# Mutating a nanobody against an MmcQ/YjbR family protein

The target is an MmcQ/YjbR family DNA-binding protein from Bacillota.

Target sequence: MLRHRHNRKWFAVVMEVPRCKLHLEGEGTVDVLNLKCEPLMIGPLRHEPGVLPAYHMNKEHWITILLDSPFPPETIRSLLDLSFDLTR

Starting nanobody, numbered sequentially along the chain: QVQLVESGGGLVRPGGSLRLSCAASGSTSSIRVTGWYRQAPGKQRELVARILPLDLAFYADSVKGRFTISRDNAKNAVYLQMNSLKPEDTAVYYCNARASGRYRESYWGQGTQVTVSS

Computed backbone of the complex, before any changes:
């Protein structure tokens, strides 16, 4: 979990989550990354491969990304930077 | 160091169209996220459209279907095509670019006025 030092807000949360909790087929767990997003981005992002409704975070302000997925790493980096700025 | 210059604003009647341009200069290779914001008098600046790597685009509900954001990497430019303009779209439009990296620098243009009036 990554938190801003100055205001203690989370901007990135990494979790290991059972696949069944994410309604995914198969056994075992997956690594996910939770990021804060502007609400206008959440709907369209959830239609991208590897992006899910937020797990254990407010679904109106957060998304969950499967780290072992086709979702592009450069886009993850951009979303991480945006989450950092939103919670600053 | 990045400088952003908006252009393409003006006065237009309801139902008209404008195309805004945002030209970036300087150390632009680190820019990954660009967006358009607008601020009407007495209101807070609001995000209108954003474009991420691989041309993934997002829009405020109030402009969906009317506005289109696009990017030309060869020209270091981002555009906002605004169609079916309404008086409610009247605002100063700002380009914002976000560089990747340790400091996560954000850059703003000076803005371009869009006025939609009958």
């Amino acid at each position: 979990m990554l938190r801003h030092r100055h205001n203690r807000k989370w901007f990135a949360v990494v979790m290991e989550v059972p696949r069944c909790k994410l309604h995914l087929e198969g056994e075992g767990t997956v690594d996910v990354l939770n990021l804060k997003c502007e609400p206008l981005m959440i709907g369209p992002l959830r239609h991208e491969p590897g992006v899910l409704p937020a797990y254990h975070m407010n679904k109106e302000h957060w998304i969950t990304i499967l780290l072992d997925s086709p979702f592009p790493p450069e886009t993850i980096r951009s979303l991480l930077d945006l989450s950092f700025d939103l919670t600053r | 160091q990045v400088q952003l210059v908006e252009s393409g604003g003006g006065l237009v009647r309801p139902g008209g169209s404008l195309r805004l341009s945002c030209a970036a200069s300087g150390s632009t290779s680190s820019i990954r996220v660009t967006g358009w914001y607008r601020q009407a008098p007495g209101k807070q600046r609001e995000l209108v459209a954003r474009i991420l790597p691989l041309d993934l685009a997002f829009y405020a509900d109030s402009v969906k279907g009317r506005f289109t954001i696009s990017r030309d990497n060869a020209k270091n430019a981002v555009y906002l095509q605004m169609n079916s303009l309404k008086p409610e779209d009247t605002a100063v439009y700002y380009c914002n670019a976000r560089a990747s990296g340790r400091y996560r620098e954000s850059y703003w243009g000076q803005g371009t006025q869009v006025t939609v009036s009958s």

All structures and binding outcomes here are computed predictions, not measurements.

## Arg98 to Ile

The binder's Arg98, in CDR3, lies against target Leu82 and forms a salt bridge with Asp85. With Ile there, does the binder hold the target more or less avidly?

More avidly, the prediction suggests, so this becomes the working design. Ile98 rests on target Asp81, Leu82 and Asp85, while binder Arg32 gains a salt bridge to Asp81, despite nearing the target's positive Arg77. A compact hydrophobic side chain may suit this helix surface better than a long charged one.

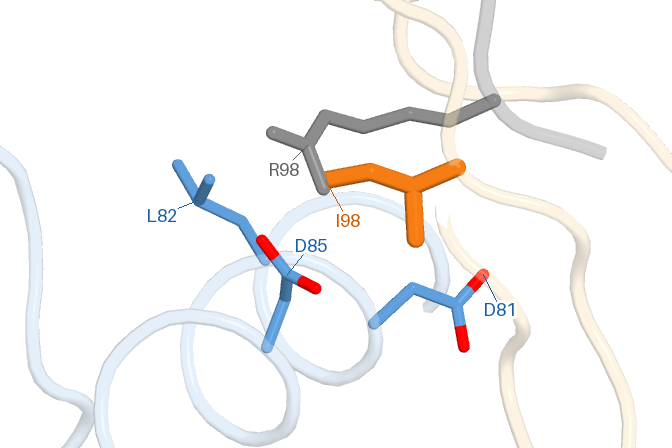
Arg98 to Ile beside target Asp81, Leu82 and Asp85, with the old side chain gray, the new one orange and target residues blue. Throughout, dashed lines are the polar contacts of just the one model drawn; a bond that most other predictions lack is treated as absent in the text.

## Pro53 to Asp, Ser100 to Gly

Pro53, in CDR2, sits against target Glu74 and Ser78, and Ser100, in CDR3, grazes Asp81. Is this variant an improvement or a regression?

A predicted improvement, and both mutations join the working design. Asp53 hydrogen-bonds to target Thr75, including its backbone, and to Ser78, while Gly100 stays peripheral. These bonds, which proline's ring cannot make, plausibly help, though neither mutation is tested alone.

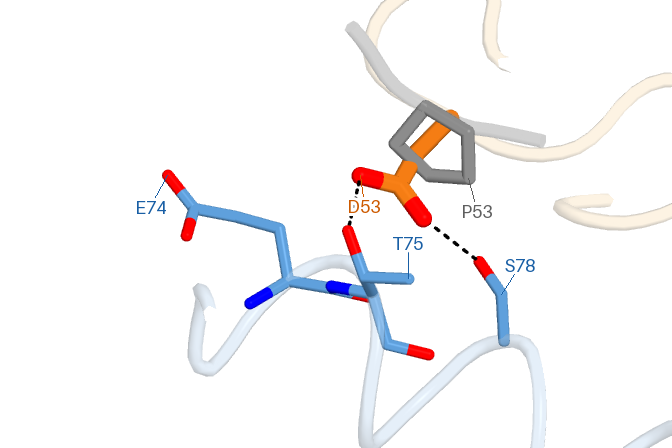
Pro53 to Asp, with target Glu74, Thr75 and Ser78.

## Asp53 to Asn, Phe58 to Leu

Asp53 bonds to target Thr75 and Ser78, and Phe58, in CDR2, covers Met41, Pro44 and Leu45. How do the mutations affect the favourability of binding?

It falls sharply in the prediction, so the working design stands. Asn53 keeps only a bond to target Thr75, and Leu58 loses Pro44. Either loss could be responsible.

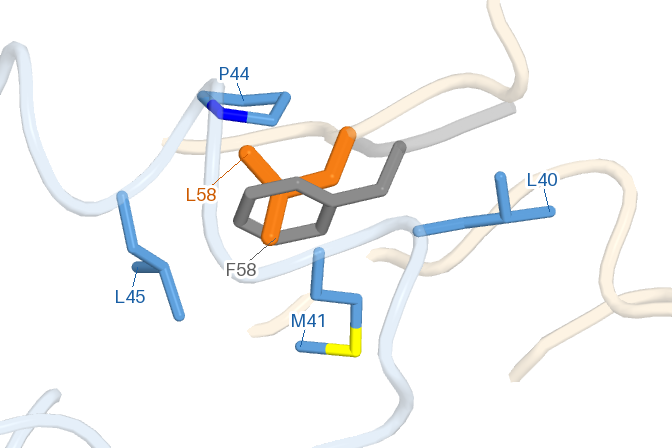
Phe58 to Leu, with target Leu40, Met41, Pro44 and Leu45.

## Asp53 to Asn, Ile98 to Tyr

Asp53 bonds to target Thr75 and Ser78, while Ile98 touches Asp81, Leu82 and Asp85. If only better binders are worth making, does this variant qualify?

It doesn't; predicted binding drops steeply. Asn53 bonds to target Ser78 and the Glu74 backbone but leaves Thr75. Tyr98 gains a hydrogen bond to Asp85 but leaves Asp81. The new bonds apparently cannot make up for what is lost.

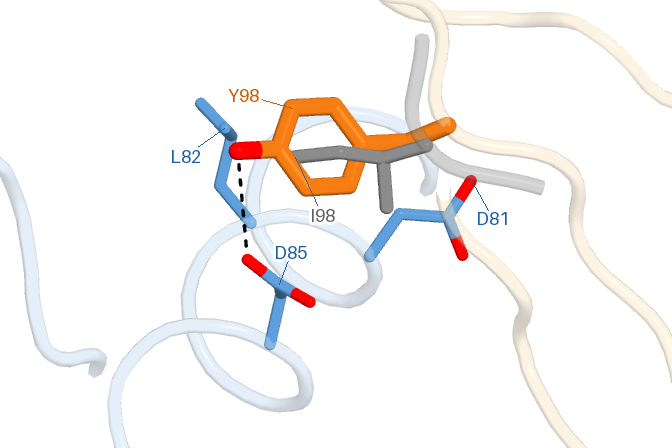
Ile98 to Tyr, with target Asp81, Leu82 and Asp85.

## Leu52 to Asn

Leu52, in CDR2, nestles against target Met41, Ser78 and Leu79. Does Asn make binding more or less avid?

Far less avid, by prediction, and the variant is dropped. It yields no reliable bound arrangement, so its contacts are unknown. A polar amide is probably a poor partner for the greasy methionine and leucine here.

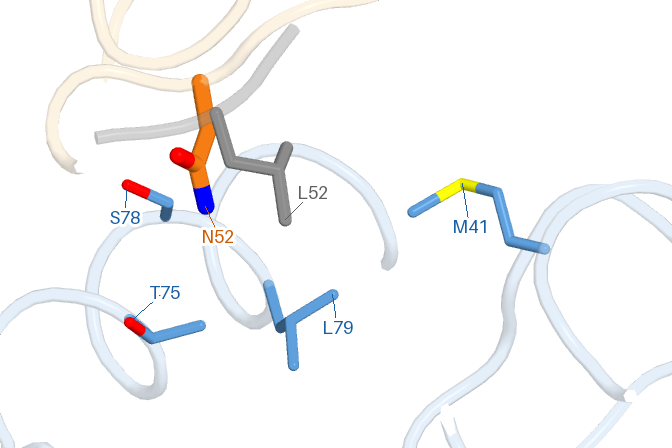
Leu52 to Asn, overlaid on the earlier design's pose, with target Met41, Thr75, Ser78 and Leu79.

## Leu52 to Phe, Glu105 to Asp

Leu52 contacts target Met41, Ser78 and Leu79, and Glu105, in CDR3, only brushes Arg88. Does this pair improve on the working design or fall behind it?

It falls far behind in predicted binding. Phe52 keeps the same partners and Asp105 forms a salt bridge with target Arg88, but binder Arg104 loses its backbone hydrogen bond to Arg88, and Asp53 slips off Glu74. The larger ring may shift the binder's seating.

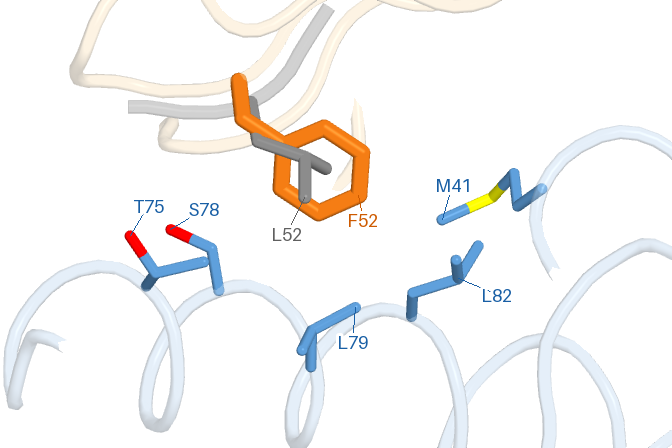
Leu52 to Phe, with target Met41, Thr75, Ser78, Leu79 and Leu82.

## Arg50 to Asp, Tyr59 to Lys

In CDR2, Arg50 forms a salt bridge with target Glu38 and leans on Met41, while Tyr59 skims Leu40. What happens to the favourability of binding?

It is predicted to plunge, and no trustworthy complex emerges. Asp50 would put a negative charge near target Glu38, turning attraction into repulsion. That is the likelier cause, although Lys59 may contribute.

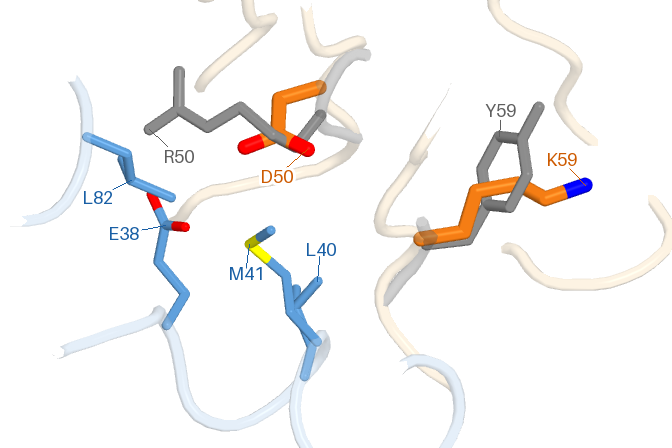
Arg50 to Asp and Tyr59 to Lys, overlaid on the earlier design's pose, with target Glu38, Leu40, Met41 and Leu82.

## Phe58 to Tyr, Gly100 to Arg

Phe58 lies on target Met41, Pro44 and Leu45, and Gly100 is at the fringe of Asp81. Does this variant earn a place on a budget reserved for gains?

No; predicted binding is much weaker. Both new residues keep their predecessors' contacts, so these do not explain the drop. Tyrosine's hydroxyl might be unwelcome on a nonpolar patch, but Arg100 could also be at fault.

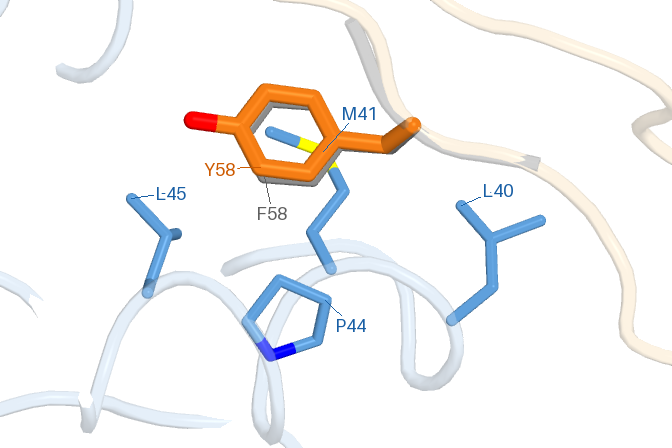
Phe58 to Tyr, with target Leu40, Met41, Pro44 and Leu45.

## Phe58 to Leu

This time Phe58, on target Met41, Pro44 and Leu45, changes alone. Is binding more or less avid?

Much less avid, the model suggests. Leu58 still reaches the same target residues, so the contacts alone give no explanation, though a flat ring may cover them more fully. This mutation could by itself account for the earlier drop when it accompanied Asn53.

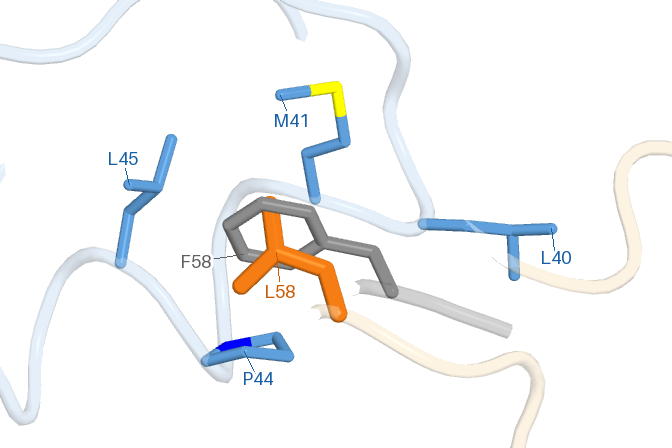
Phe58 to Leu, with target Leu40, Met41, Pro44 and Leu45.

## Asp53 to Glu, Ile98 to Glu

Asp53 bonds to target Thr75 and Ser78, and Ile98 rests on Asp81, Leu82 and Asp85. Are two glutamates a step forward or back?

A long step back in predicted binding. Glu53 keeps a bond to target Ser78 but loses Thr75, and Glu98 sits near the like-charged Asp85. Binder Arg50 also loses its salt bridge to Glu38. Extra length at 53 and repulsion at 98 may both hurt.

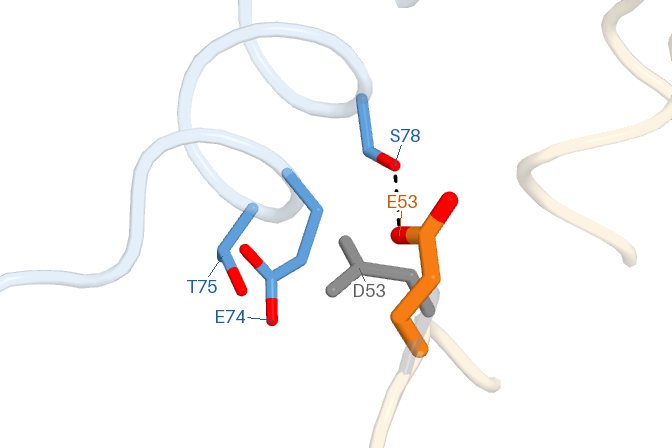
Asp53 to Glu, with target Glu74, Thr75 and Ser78.

## Tyr59 to Asp, Arg104 to Leu

Tyr59 grazes target Leu40. Arg104, in CDR3, forms a salt bridge with Asp81, lies against Phe84 and bonds through its backbone to Arg88. Does binding become more or less favourable?

Less favourable, by prediction, so neither mutation is kept. Leu104 retains the packing and backbone bond but cannot pair with target Asp81's charge. That seems the likelier cost, as Asp59 remains marginal.

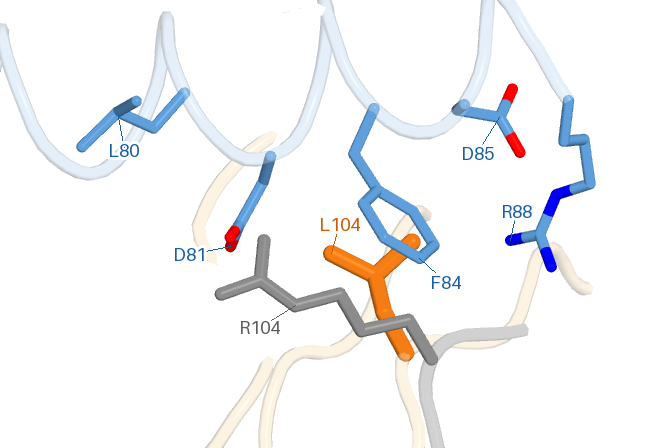
Arg104 to Leu, with target Leu80, Asp81, Phe84, Asp85 and Arg88.

## Leu52 to Phe, Tyr59 to His

Leu52 meets target Met41, Ser78 and Leu79, while Tyr59 hardly reaches Leu40. If only stronger binding counts, does this pair make the cut?

It doesn't; computed binding falls a long way. Phe52 adds target Leu82 to its partners, and His59 stays at the edge. The contacts do not explain the loss, though Phe52 is common to this variant and an earlier weak one.

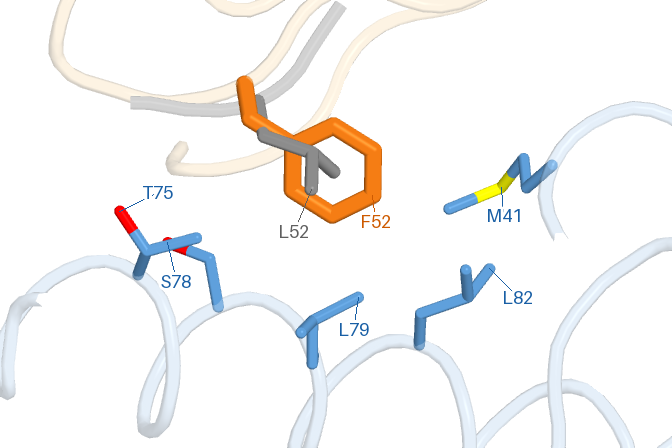
Leu52 to Phe, with target Met41, Thr75, Ser78, Leu79 and Leu82.

## Arg32 to Phe

Arg32, in CDR1, touches target Arg77 and Ser78 and forms a salt bridge with Asp81. Does Phe raise or lower avidity?

It lowers it, in the prediction, and Arg32 stays. Phe32 lies on target Ser78 and Leu82, removing both the like-charge encounter with Arg77 and the salt bridge. The bridge appears to be worth more than the repulsion costs.

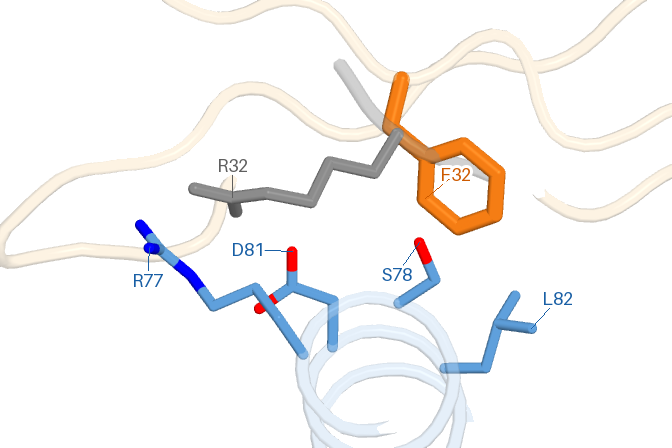
Arg32 to Phe, with target Arg77, Ser78, Asp81 and Leu82.

## Leu54 to Thr, Glu105 to Gly

Leu54, in CDR2, rests on target Pro72, and Glu105 brushes Arg88. Is this variant an improvement or a regression?

A predicted improvement, and it becomes the working design. Thr54 moves onto target Glu74, and Gly105 just reaches Asp85. Binder Phe58 gains Leu40 and Arg50 packs against Glu38, though Leu52 loses Met41 and Ser78. A small polar residue may suit Glu74, or removing a negative charge near Asp85 may help; the effects cannot be separated.

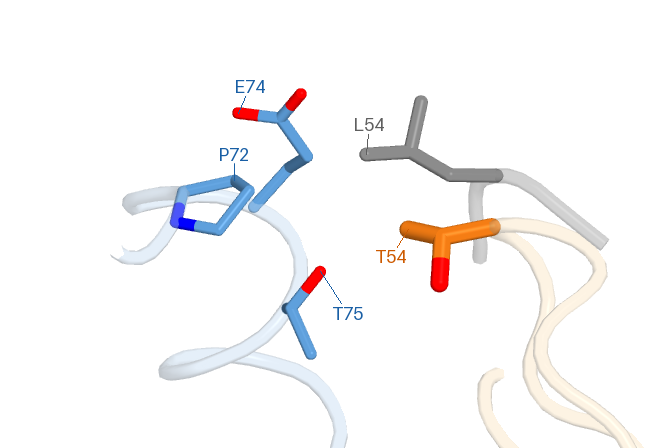
Leu54 to Thr, with target Pro72, Glu74 and Thr75.

## Thr54 to Tyr, Leu56 to Tyr

Thr54 lies against target Glu74, and Leu56, also in CDR2, skims Glu48 and Thr75. How does the favourability of binding respond?

It drops steeply in the model. Tyr56 hydrogen-bonds to target Glu48 and packs against Phe71 and Thr75, but Tyr54 leaves Glu74 and binder Arg50 loses its packing on Glu38. Two bulky rings may unsettle the loop despite the new contacts.

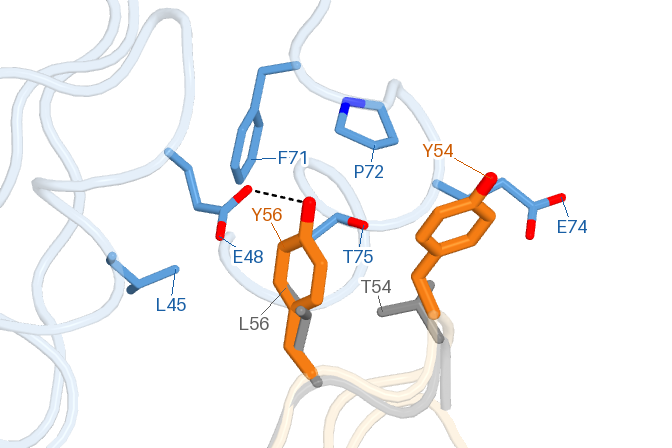
Leu56 to Tyr and Thr54 to Tyr, with target Leu45, Glu48, Phe71, Pro72, Glu74 and Thr75.

## Leu52 to Phe, Ser106 to His

Leu52 now rests on target Leu79, and Ser106, in CDR3, grazes Asp85. With budget only for gains, is this variant worth making?

No; predicted binding goes down. Phe52 reaches target Met41, Ser78 and Leu79, and His106 hydrogen-bonds to Asp85 and Arg88. These gains leave the decline unexplained. Every Phe52 variant has fared worse, which suggests a poor fit, though each carries a second mutation.

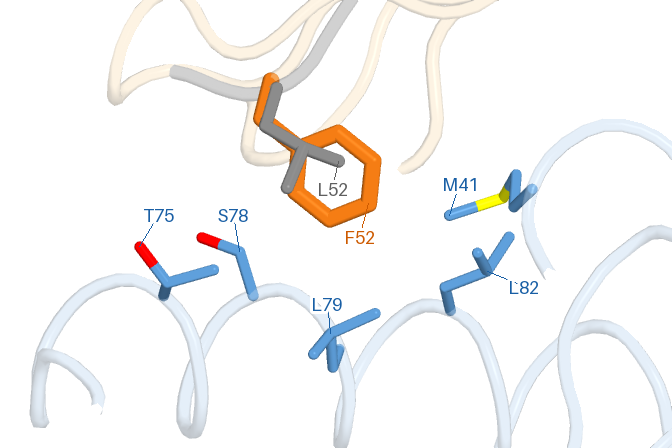
Leu52 to Phe, with target Met41, Thr75, Ser78, Leu79 and Leu82.

## Thr54 to Ser, Leu56 to Ile

Thr54 contacts target Glu74, while Leu56 lightly touches Glu48 and Thr75. Do these conservative mutations make binding more or less avid?

Less avid, the prediction indicates. Ser54 leaves target Glu74, Ile56 only grazes Glu48, and binder Arg50 again loses its packing on Glu38. Threonine's methyl group may help seat the loop, although Ile56 could share the blame.

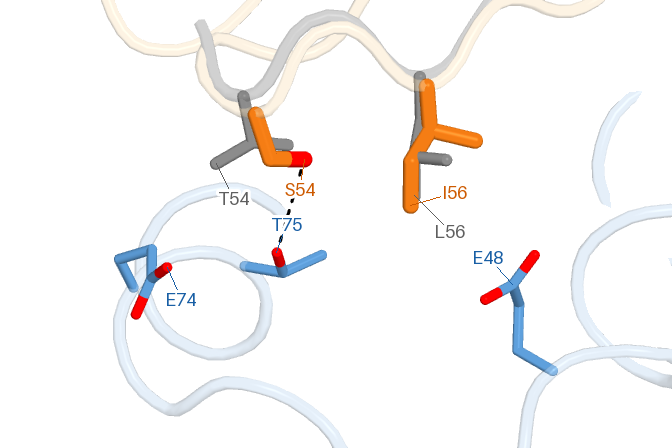
Thr54 to Ser and Leu56 to Ile, with target Glu48, Glu74 and Thr75.

## Phe58 to Trp, Ile98 to Val

Phe58 spans target Leu40, Met41, Pro44 and Leu45, and Ile98 touches Asp85. Is this pair an advance or a setback?

A large predicted setback, so the working design is unchanged. Trp58 loses target Leu40, while Val98 touches Leu82 and Asp85. The wider ring may fit poorly, but the smaller valine could also matter.

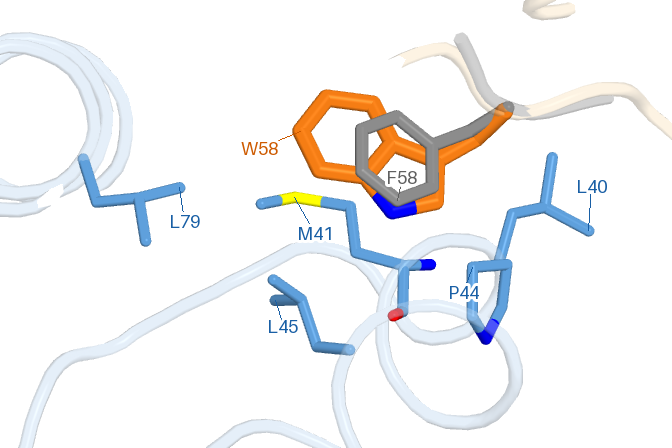
Phe58 to Trp, with target Leu40, Met41, Pro44, Leu45 and Leu79.

## The final design

The best design overall carries Pro53 to Asp, Leu54 to Thr, Arg98 to Ile, Ser100 to Gly and Glu105 to Gly. It is predicted to bind far better than the starting nanobody, with a confidently modelled interface.

Final sequence: QVQLVESGGGLVRPGGSLRLSCAASGSTSSIRVTGWYRQAPGKQRELVARILDTDLAFYADSVKGRFTISRDNAKNAVYLQMNSLKPEDTAVYYCNAIAGGRYRGSYWGQGTQVTVSS

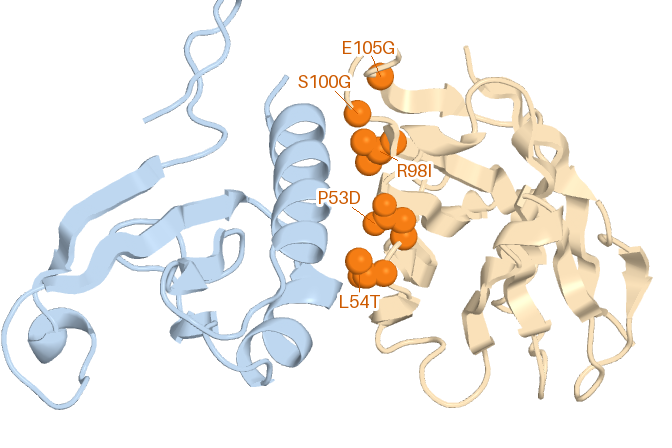
The final complex, with the target pale blue, the binder pale orange and the side chains that differ from the start as orange spheres.

## What this target wants

The predictions favor hydrophobic side chains of a particular shape: binder Phe58 over target Leu40, Met41, Pro44 and Leu45, Leu52 against Leu79, and Ile98 on the helix bearing Asp85.

They also favor arginines facing the target's acidic residues, with binder Arg50 at Glu38 and both Arg32 and Arg104 at Asp81. Short polar residues suit the tip of CDR2. In the final model, binder Asp53 hydrogen-bonds to target Ser78 and forms a salt bridge with Arg77, while Thr54 rests on Glu74. Glycine is accepted at the peripheral binder positions 100 and 105.

The clearest binder changes to avoid, each tested alone, are Asn at 52, Leu at 58 and Phe at 32. Paired mutations argue less directly against acids at 50 or 98, larger rings at 52 or 58, tyrosines at 54 and 56, and replacing Asp53 or Arg104. Extra contacts alone are no guide, since several variants gain them and are still predicted to bind worse.